Designing a minibinder against the gliding motility lipoprotein GldH

The binder covered two neighbouring surfaces of GldH, a gliding motility lipoprotein from Flavobacterium: a hydrophobic N-terminal helix, and a set of strands and loops where charged and hydroxyl-bearing side chains bordered a nonpolar patch. The binder had 67 residues in three helices. The first two lay against the target's helix, while the third, with part of the first, covered the strands.

Target sequence: MNIKFLPFVLLALLLQACQNETVIRESYDFPENHQWLKSDKKTFSLTVKEAGNYNGFLNGSFVYGSQFPKLPLHFSIAKNEVLENQSVDFNIKNDKGEEVGDCTGDVCDVKQSLFTQKHFEPGTYTFTFENTFEFPYFPNIIALGVSLEKEK

Starting binder sequence: NLSEIKEKIAKIIVKIYIRLILSASPEEARIYFNQLLAILKAMGDPDIEEEAEERVRRHVKYHRSQQ

All structures and binding outcomes here were predicted by computer, and none was measured experimentally. Each trial altered the current lead, the best design up to that point.

1. K15M/A42P ranked far worse than the starting design. Binder Lys15, in the first helix, had formed a salt bridge with target Asp102 and a hydrogen bond to the Cys103 backbone, and methionine could make neither. Proline, which lacks a backbone amide hydrogen, may also have disturbed the second helix. Either change could have been responsible, and neither was kept.

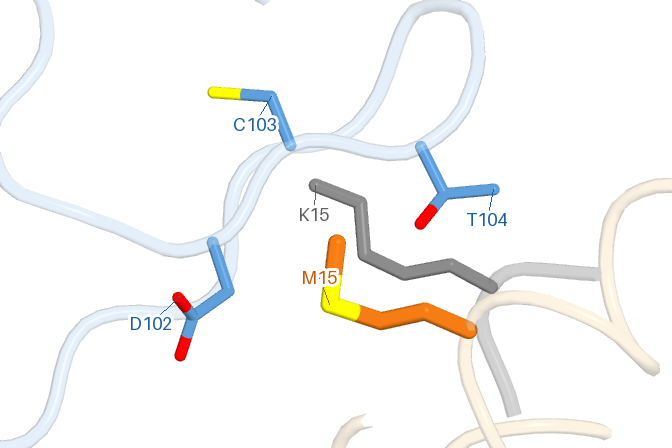
K15M beside target Asp102, Cys103 and Thr104, with the old side chain gray, the new one orange and target residues blue. Only one of the repeated predictions is pictured each time, with dashes for its possible hydrogen bonds; a bond that most other predictions lack is treated as absent in the text.

2. L2A/D47K was predicted to be harmless but no improvement, so the lead stayed. Shortening binder Leu2 removed its contact with target Cys18. Lys47, in the third helix, paired with target Glu149 but also approached the target's positive Lys111, so gains and losses may have cancelled.

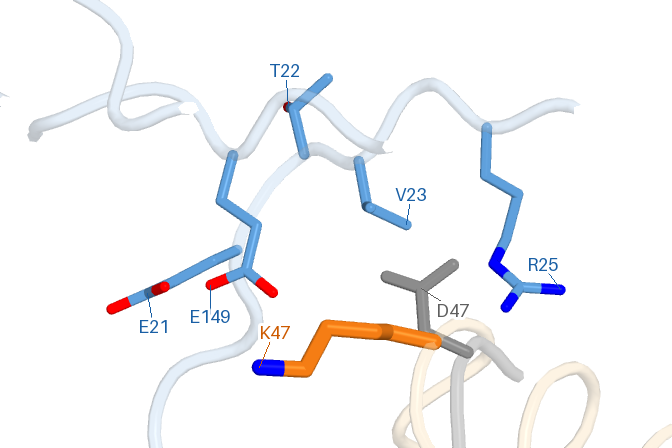
D47K among target Glu21, Thr22, Val23, Arg25 and Glu149.

3. I9L/R19Q came out behind in the prediction. In the first helix, Ile9 had rested on target Leu11, which the differently branched leucine only grazed. Binder residue 19 had little contact with target Thr104 before or after, but binder His59 lost its hydrogen bond to the Thr104 backbone. This trial could not separate the two changes.

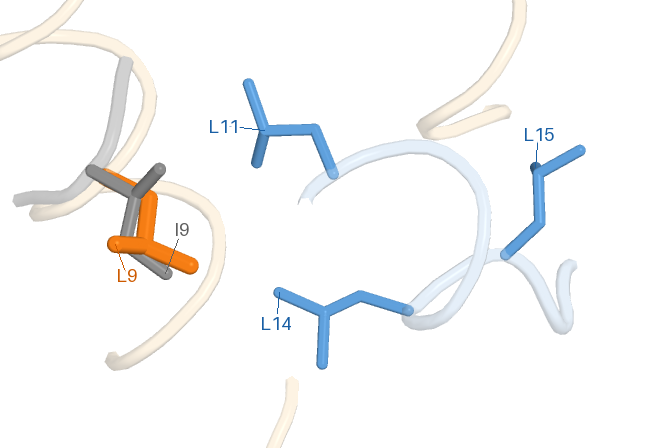
I9L near target Leu11, Leu14 and Leu15.

4. A42I/R55Y was predicted to weaken binding. The binder's larger Ile42 reached Val9, Ala12 and Leu13 on the target helix. In the third binder helix, Tyr55 hydrogen-bonded to target Thr104 and Asp109 but could not replace arginine's salt bridges to Asp102 and Asp109. The lost charge pairing plausibly outweighed the added hydrophobic contact.

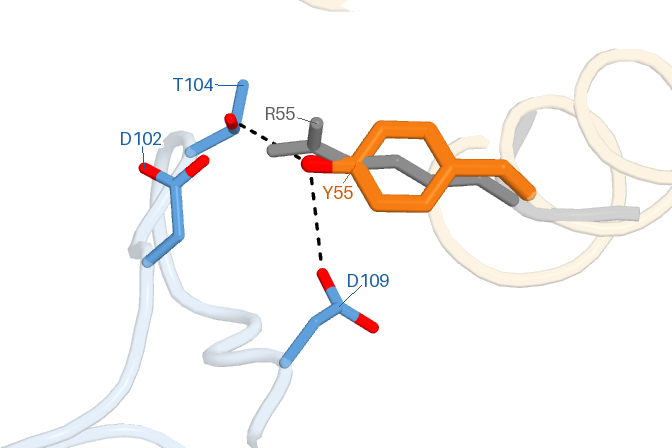
R55Y with target Asp102, Thr104 and Asp109.

5. R19Q alone ranked far worse. Both side chains merely brushed target Thr104, although binder Arg55 lost its hydrogen bond to that residue. The contacts did not explain so large a drop, but the result suggested that I9L need not have caused the setback in trial 3.

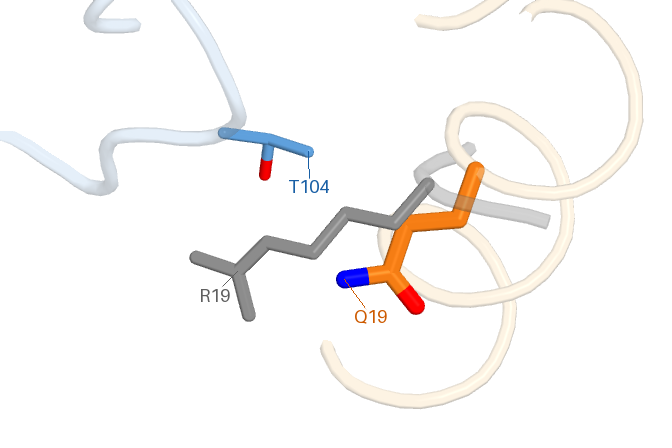
R19Q near target Thr104, with the old binder laid onto the new pose.

6. Q35E was predicted to be harmful. Gln35, in the second helix, had lain against target Phe5, whereas glutamate found no lasting contact and the binder shifted on the target. A full negative charge probably suited this aromatic surface less well than a neutral amide.

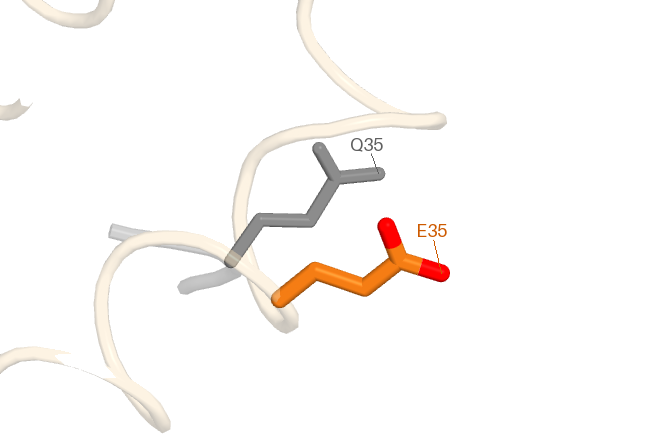
Q35E, with the old binder laid onto the new pose and no target residue near enough to draw.

7. K15Y/Q35Y fell far behind in the prediction. The binder could no longer be placed reliably, so its new contacts were unknown. As in trial 1, the lysine that paired with target Asp102 had been removed, a likely factor, though again a second change accompanied it.

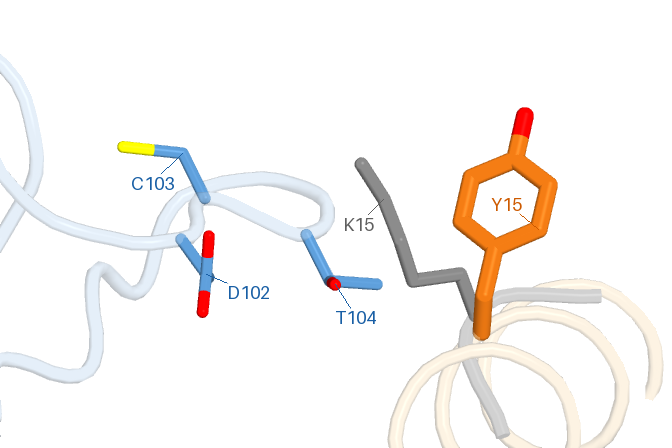
K15Y with target Asp102, Cys103 and Thr104.

8. D47N ranked far better and became the current lead. Binder Asn47 stayed against target Val23 but gave up aspartate's hydrogen bond to that backbone and its contact with Thr22. Elsewhere, binder Ser3, Lys6 and Ala42 gained contacts with target Glu21, Asn20 and Leu13, respectively. A neutral amide may have seated the binder better among this region's mixed charges than either aspartate or the lysine of trial 2.

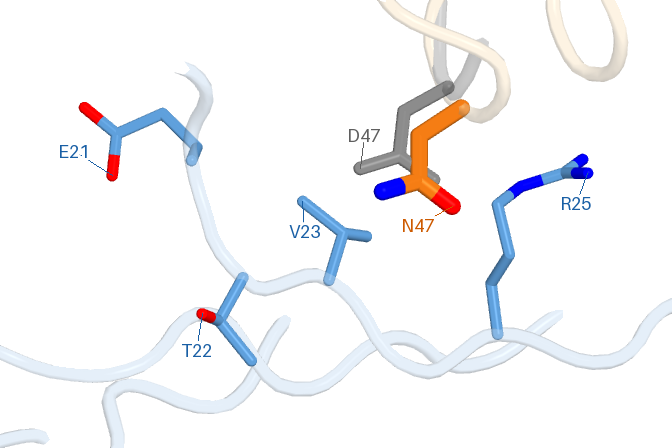
D47N beside target Glu21, Thr22, Val23 and Arg25.

9. H59K was predicted to be very damaging to the new lead. In the third helix, His59 had nestled against target Thr104, Val107 and Asp109, hydrogen-bonding to Asp109 and the Thr104 backbone. With lysine, the binder's placement became uncertain. A flexible amine apparently could not substitute for the compact ring.

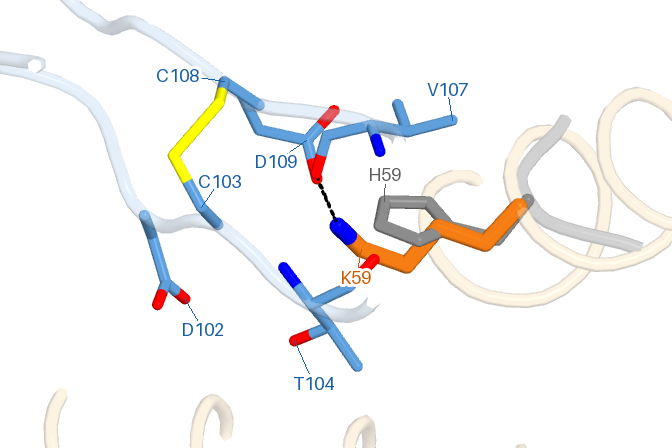
H59K with target residues including Thr104, Val107 and Asp109.

10. S3E/R55K ranked worse. Binder Ser3 had hydrogen-bonded to target Glu21 and Lys152, while glutamate leaned on Cys18 instead. Binder Lys55 still touched target Asp109 but lost both of arginine's salt bridges. Arginine's broad guanidinium group may have been needed to span the two aspartates, although its share of the outcome was not isolated.

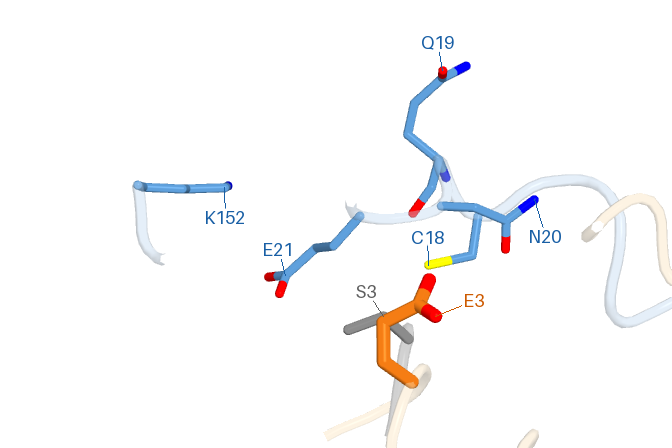
S3E near target Cys18, Gln19, Asn20, Glu21 and Lys152.

11. M43F was predicted to be tolerated, leaving the lead unchanged. In the second helix, phenylalanine kept the contact with target Ala12 and added Leu15, while binder Ala42 lost target Leu13. This nonpolar stretch seemed to accept either hydrophobic side chain.

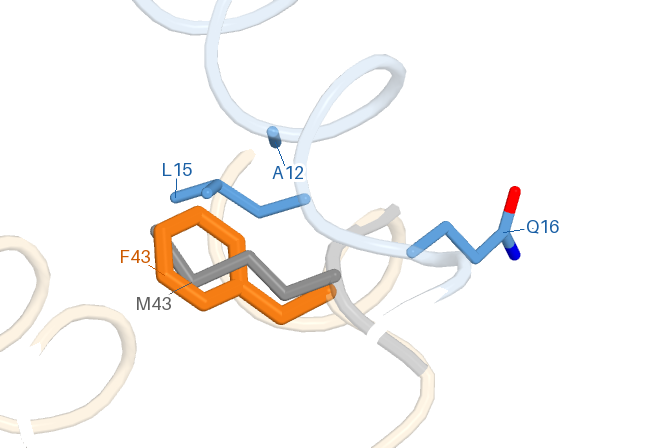
M43F beside target Ala12, Leu15 and Gln16.

12. E54Y was predicted to weaken binding greatly. Glu54, in the third helix, had paired with target Arg25 and hydrogen-bonded to Ser27. Tyrosine bonded to target Ser27 and Asp29 but offered Arg25 no countercharge. Binder Ile9 and Ile13 also lost their packing on the target helix, suggesting that the disturbance spread.

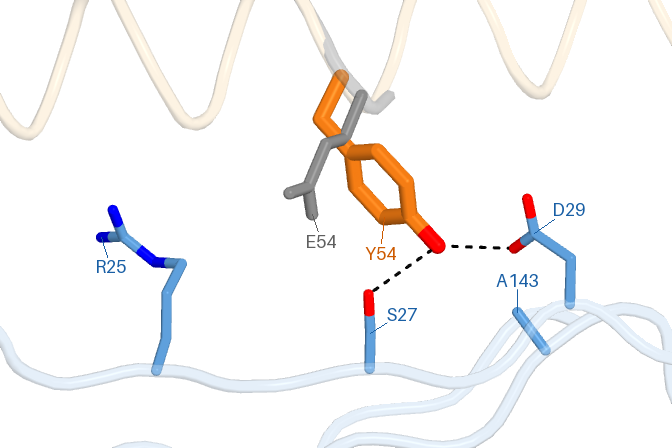
E54Y with target Arg25, Ser27, Asp29 and Ala143.

13. S3E by itself ranked far worse. It replaced the hydroxyl that bonded to target Glu21 with a negative charge close to that same acid, making repulsion a likely cause. In trial 10 the glutamate had settled on target Cys18, which might explain the smaller penalty there.

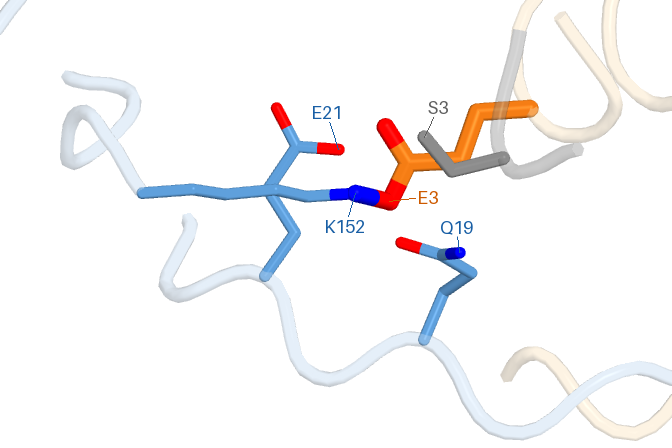
S3E near target Gln19, Glu21 and Lys152.

14. With R58F, the design came out far behind in the prediction. Arg58, in the third helix, had combined a salt bridge to target Asp29 and a hydrogen bond to Ser27 with packing on Ile142 and Ala143. Phenylalanine touched Asp29 and Ala143 but made neither polar link, which was probably why the binder shifted.

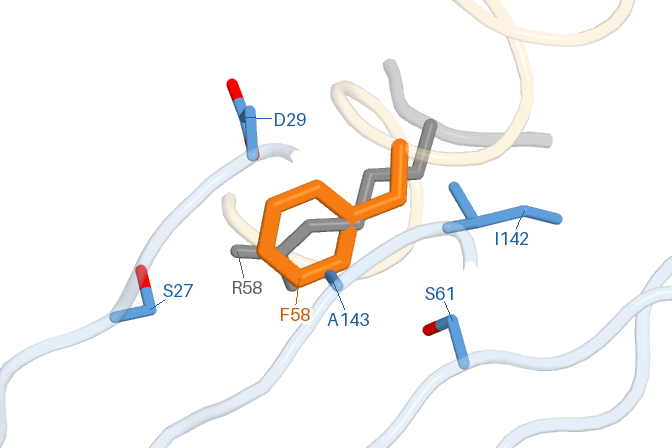
R58F among target Ser27, Asp29, Ser61, Ile142 and Ala143.

15. S3L/Y17F ranked level with the lead and was not kept. Binder Leu3 traded serine's hydrogen bonds for packing against target Asn20 and Glu21, while binder Phe17 kept tyrosine's contact with target Phe8. The trouble with S3E therefore seemed to be the added charge more than the missing hydroxyl.

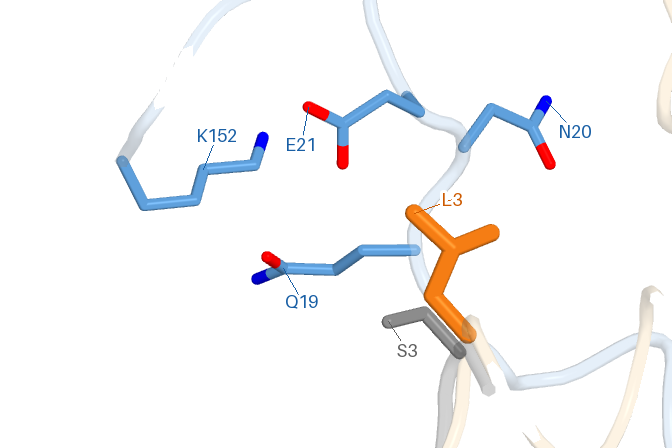
S3L beside target Gln19, Asn20, Glu21 and Lys152.

16. E7K/A29G was predicted to be advantageous and joined D47N in the current lead. Glu7, in the first helix, had sat near the similarly charged target Glu21. Lysine formed salt bridges with target Glu21 and Glu149, despite nearby Lys111. Binder residue 29 had no stable target contact in either form, so charge reversal was the likelier explanation, but neither change was tried alone.

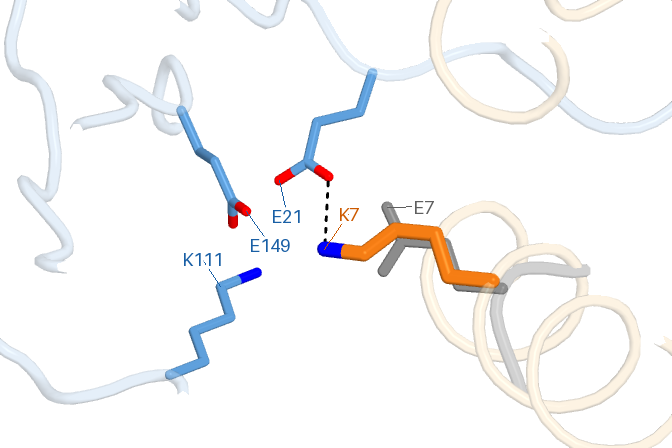
E7K with target Glu21, Lys111 and Glu149.

17. S3L, made on this new lead, was predicted to be harmless, with no gain to carry forward. Binder Ser3 now only skimmed target Gln19 and Glu21. Leucine lay against Glu21, but contacts lost elsewhere, including binder Arg58 with target Ile142, may have offset this.

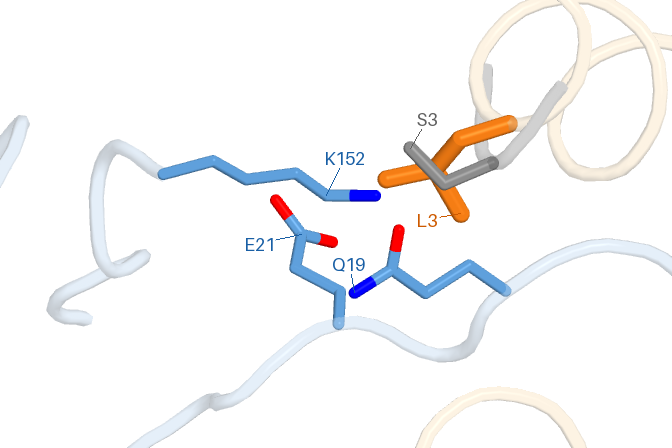
S3L near target Gln19, Glu21 and Lys152.

18. Y17F alone left the ranking about the same and was not adopted. The ring, in the first helix, remained on target Phe8 and also reached Phe5. Tyrosine's hydroxyl appeared dispensable in this aromatic cluster.

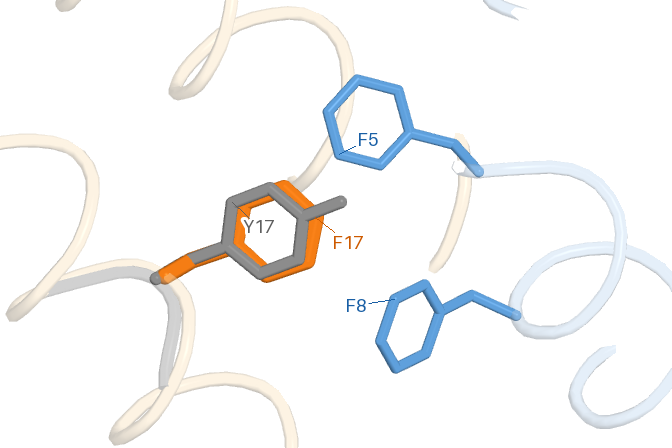
Y17F beside target Phe5 and Phe8.

19. Y17F/I18T was predicted to be tolerated but did not displace the lead. Binder Phe17 again met target Phe5 and Phe8, and binder Thr18 preserved isoleucine's contact with target Thr104. Threonine is also beta-branched, which may have been enough beside this small polar residue.

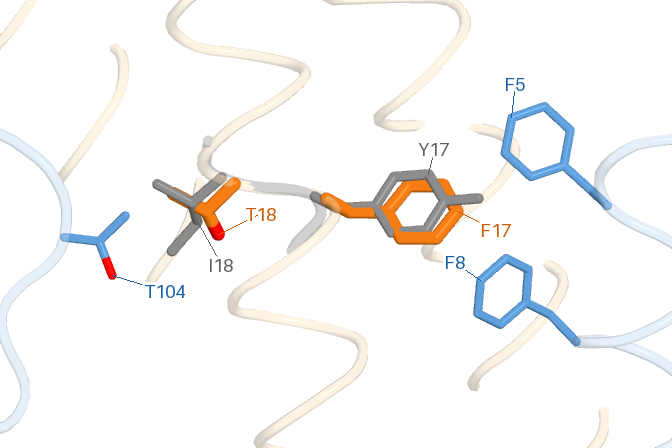
Y17F/I18T with target Phe5, Phe8 and Thr104.

The best design was the lead from trial 16, carrying E7K/A29G/D47N. It ranked far better than the start, and its interface was predicted with confidence.

Final binder sequence: NLSEIKKKIAKIIVKIYIRLILSASPEEGRIYFNQLLAILKAMGDPNIEEEAEERVRRHVKYHRSQQ

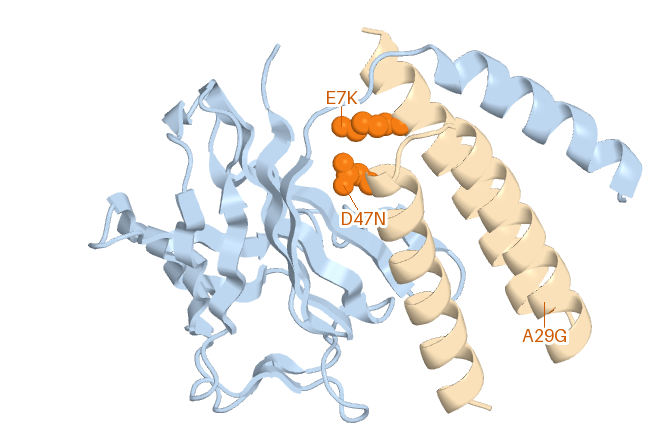
The whole final complex, with the target pale blue, the binder pale orange and side chains that differ from the start as orange spheres.

Overall, the predictions favored precise polar pairing between the binder's third helix and the target's strands: Glu54 with target Arg25, Arg55 with target Asp102 and Asp109, Arg58 with target Ser27 and Asp29, and His59 with target Thr104 and Asp109. Binder Tyr62, never varied, covered the patch around target Val63, Val107 and Ile142. Neutral asparagine at binder position 47 gave the clearest gain. In the first helix, the predictions supported keeping Arg19 and, on the evidence of paired changes only, placing lysines at 7 and 15 opposite target acids.

Against the target's helix, the favored designs presented the hydrophobic side chains of Ile9, Ile13 and Ile39, an aromatic ring at 17, and methionine or phenylalanine at 43. The predictions disfavored glutamate at binder positions 3 and 35, lysine in place of His59, and aromatic rings in place of the salt-bridging side chains.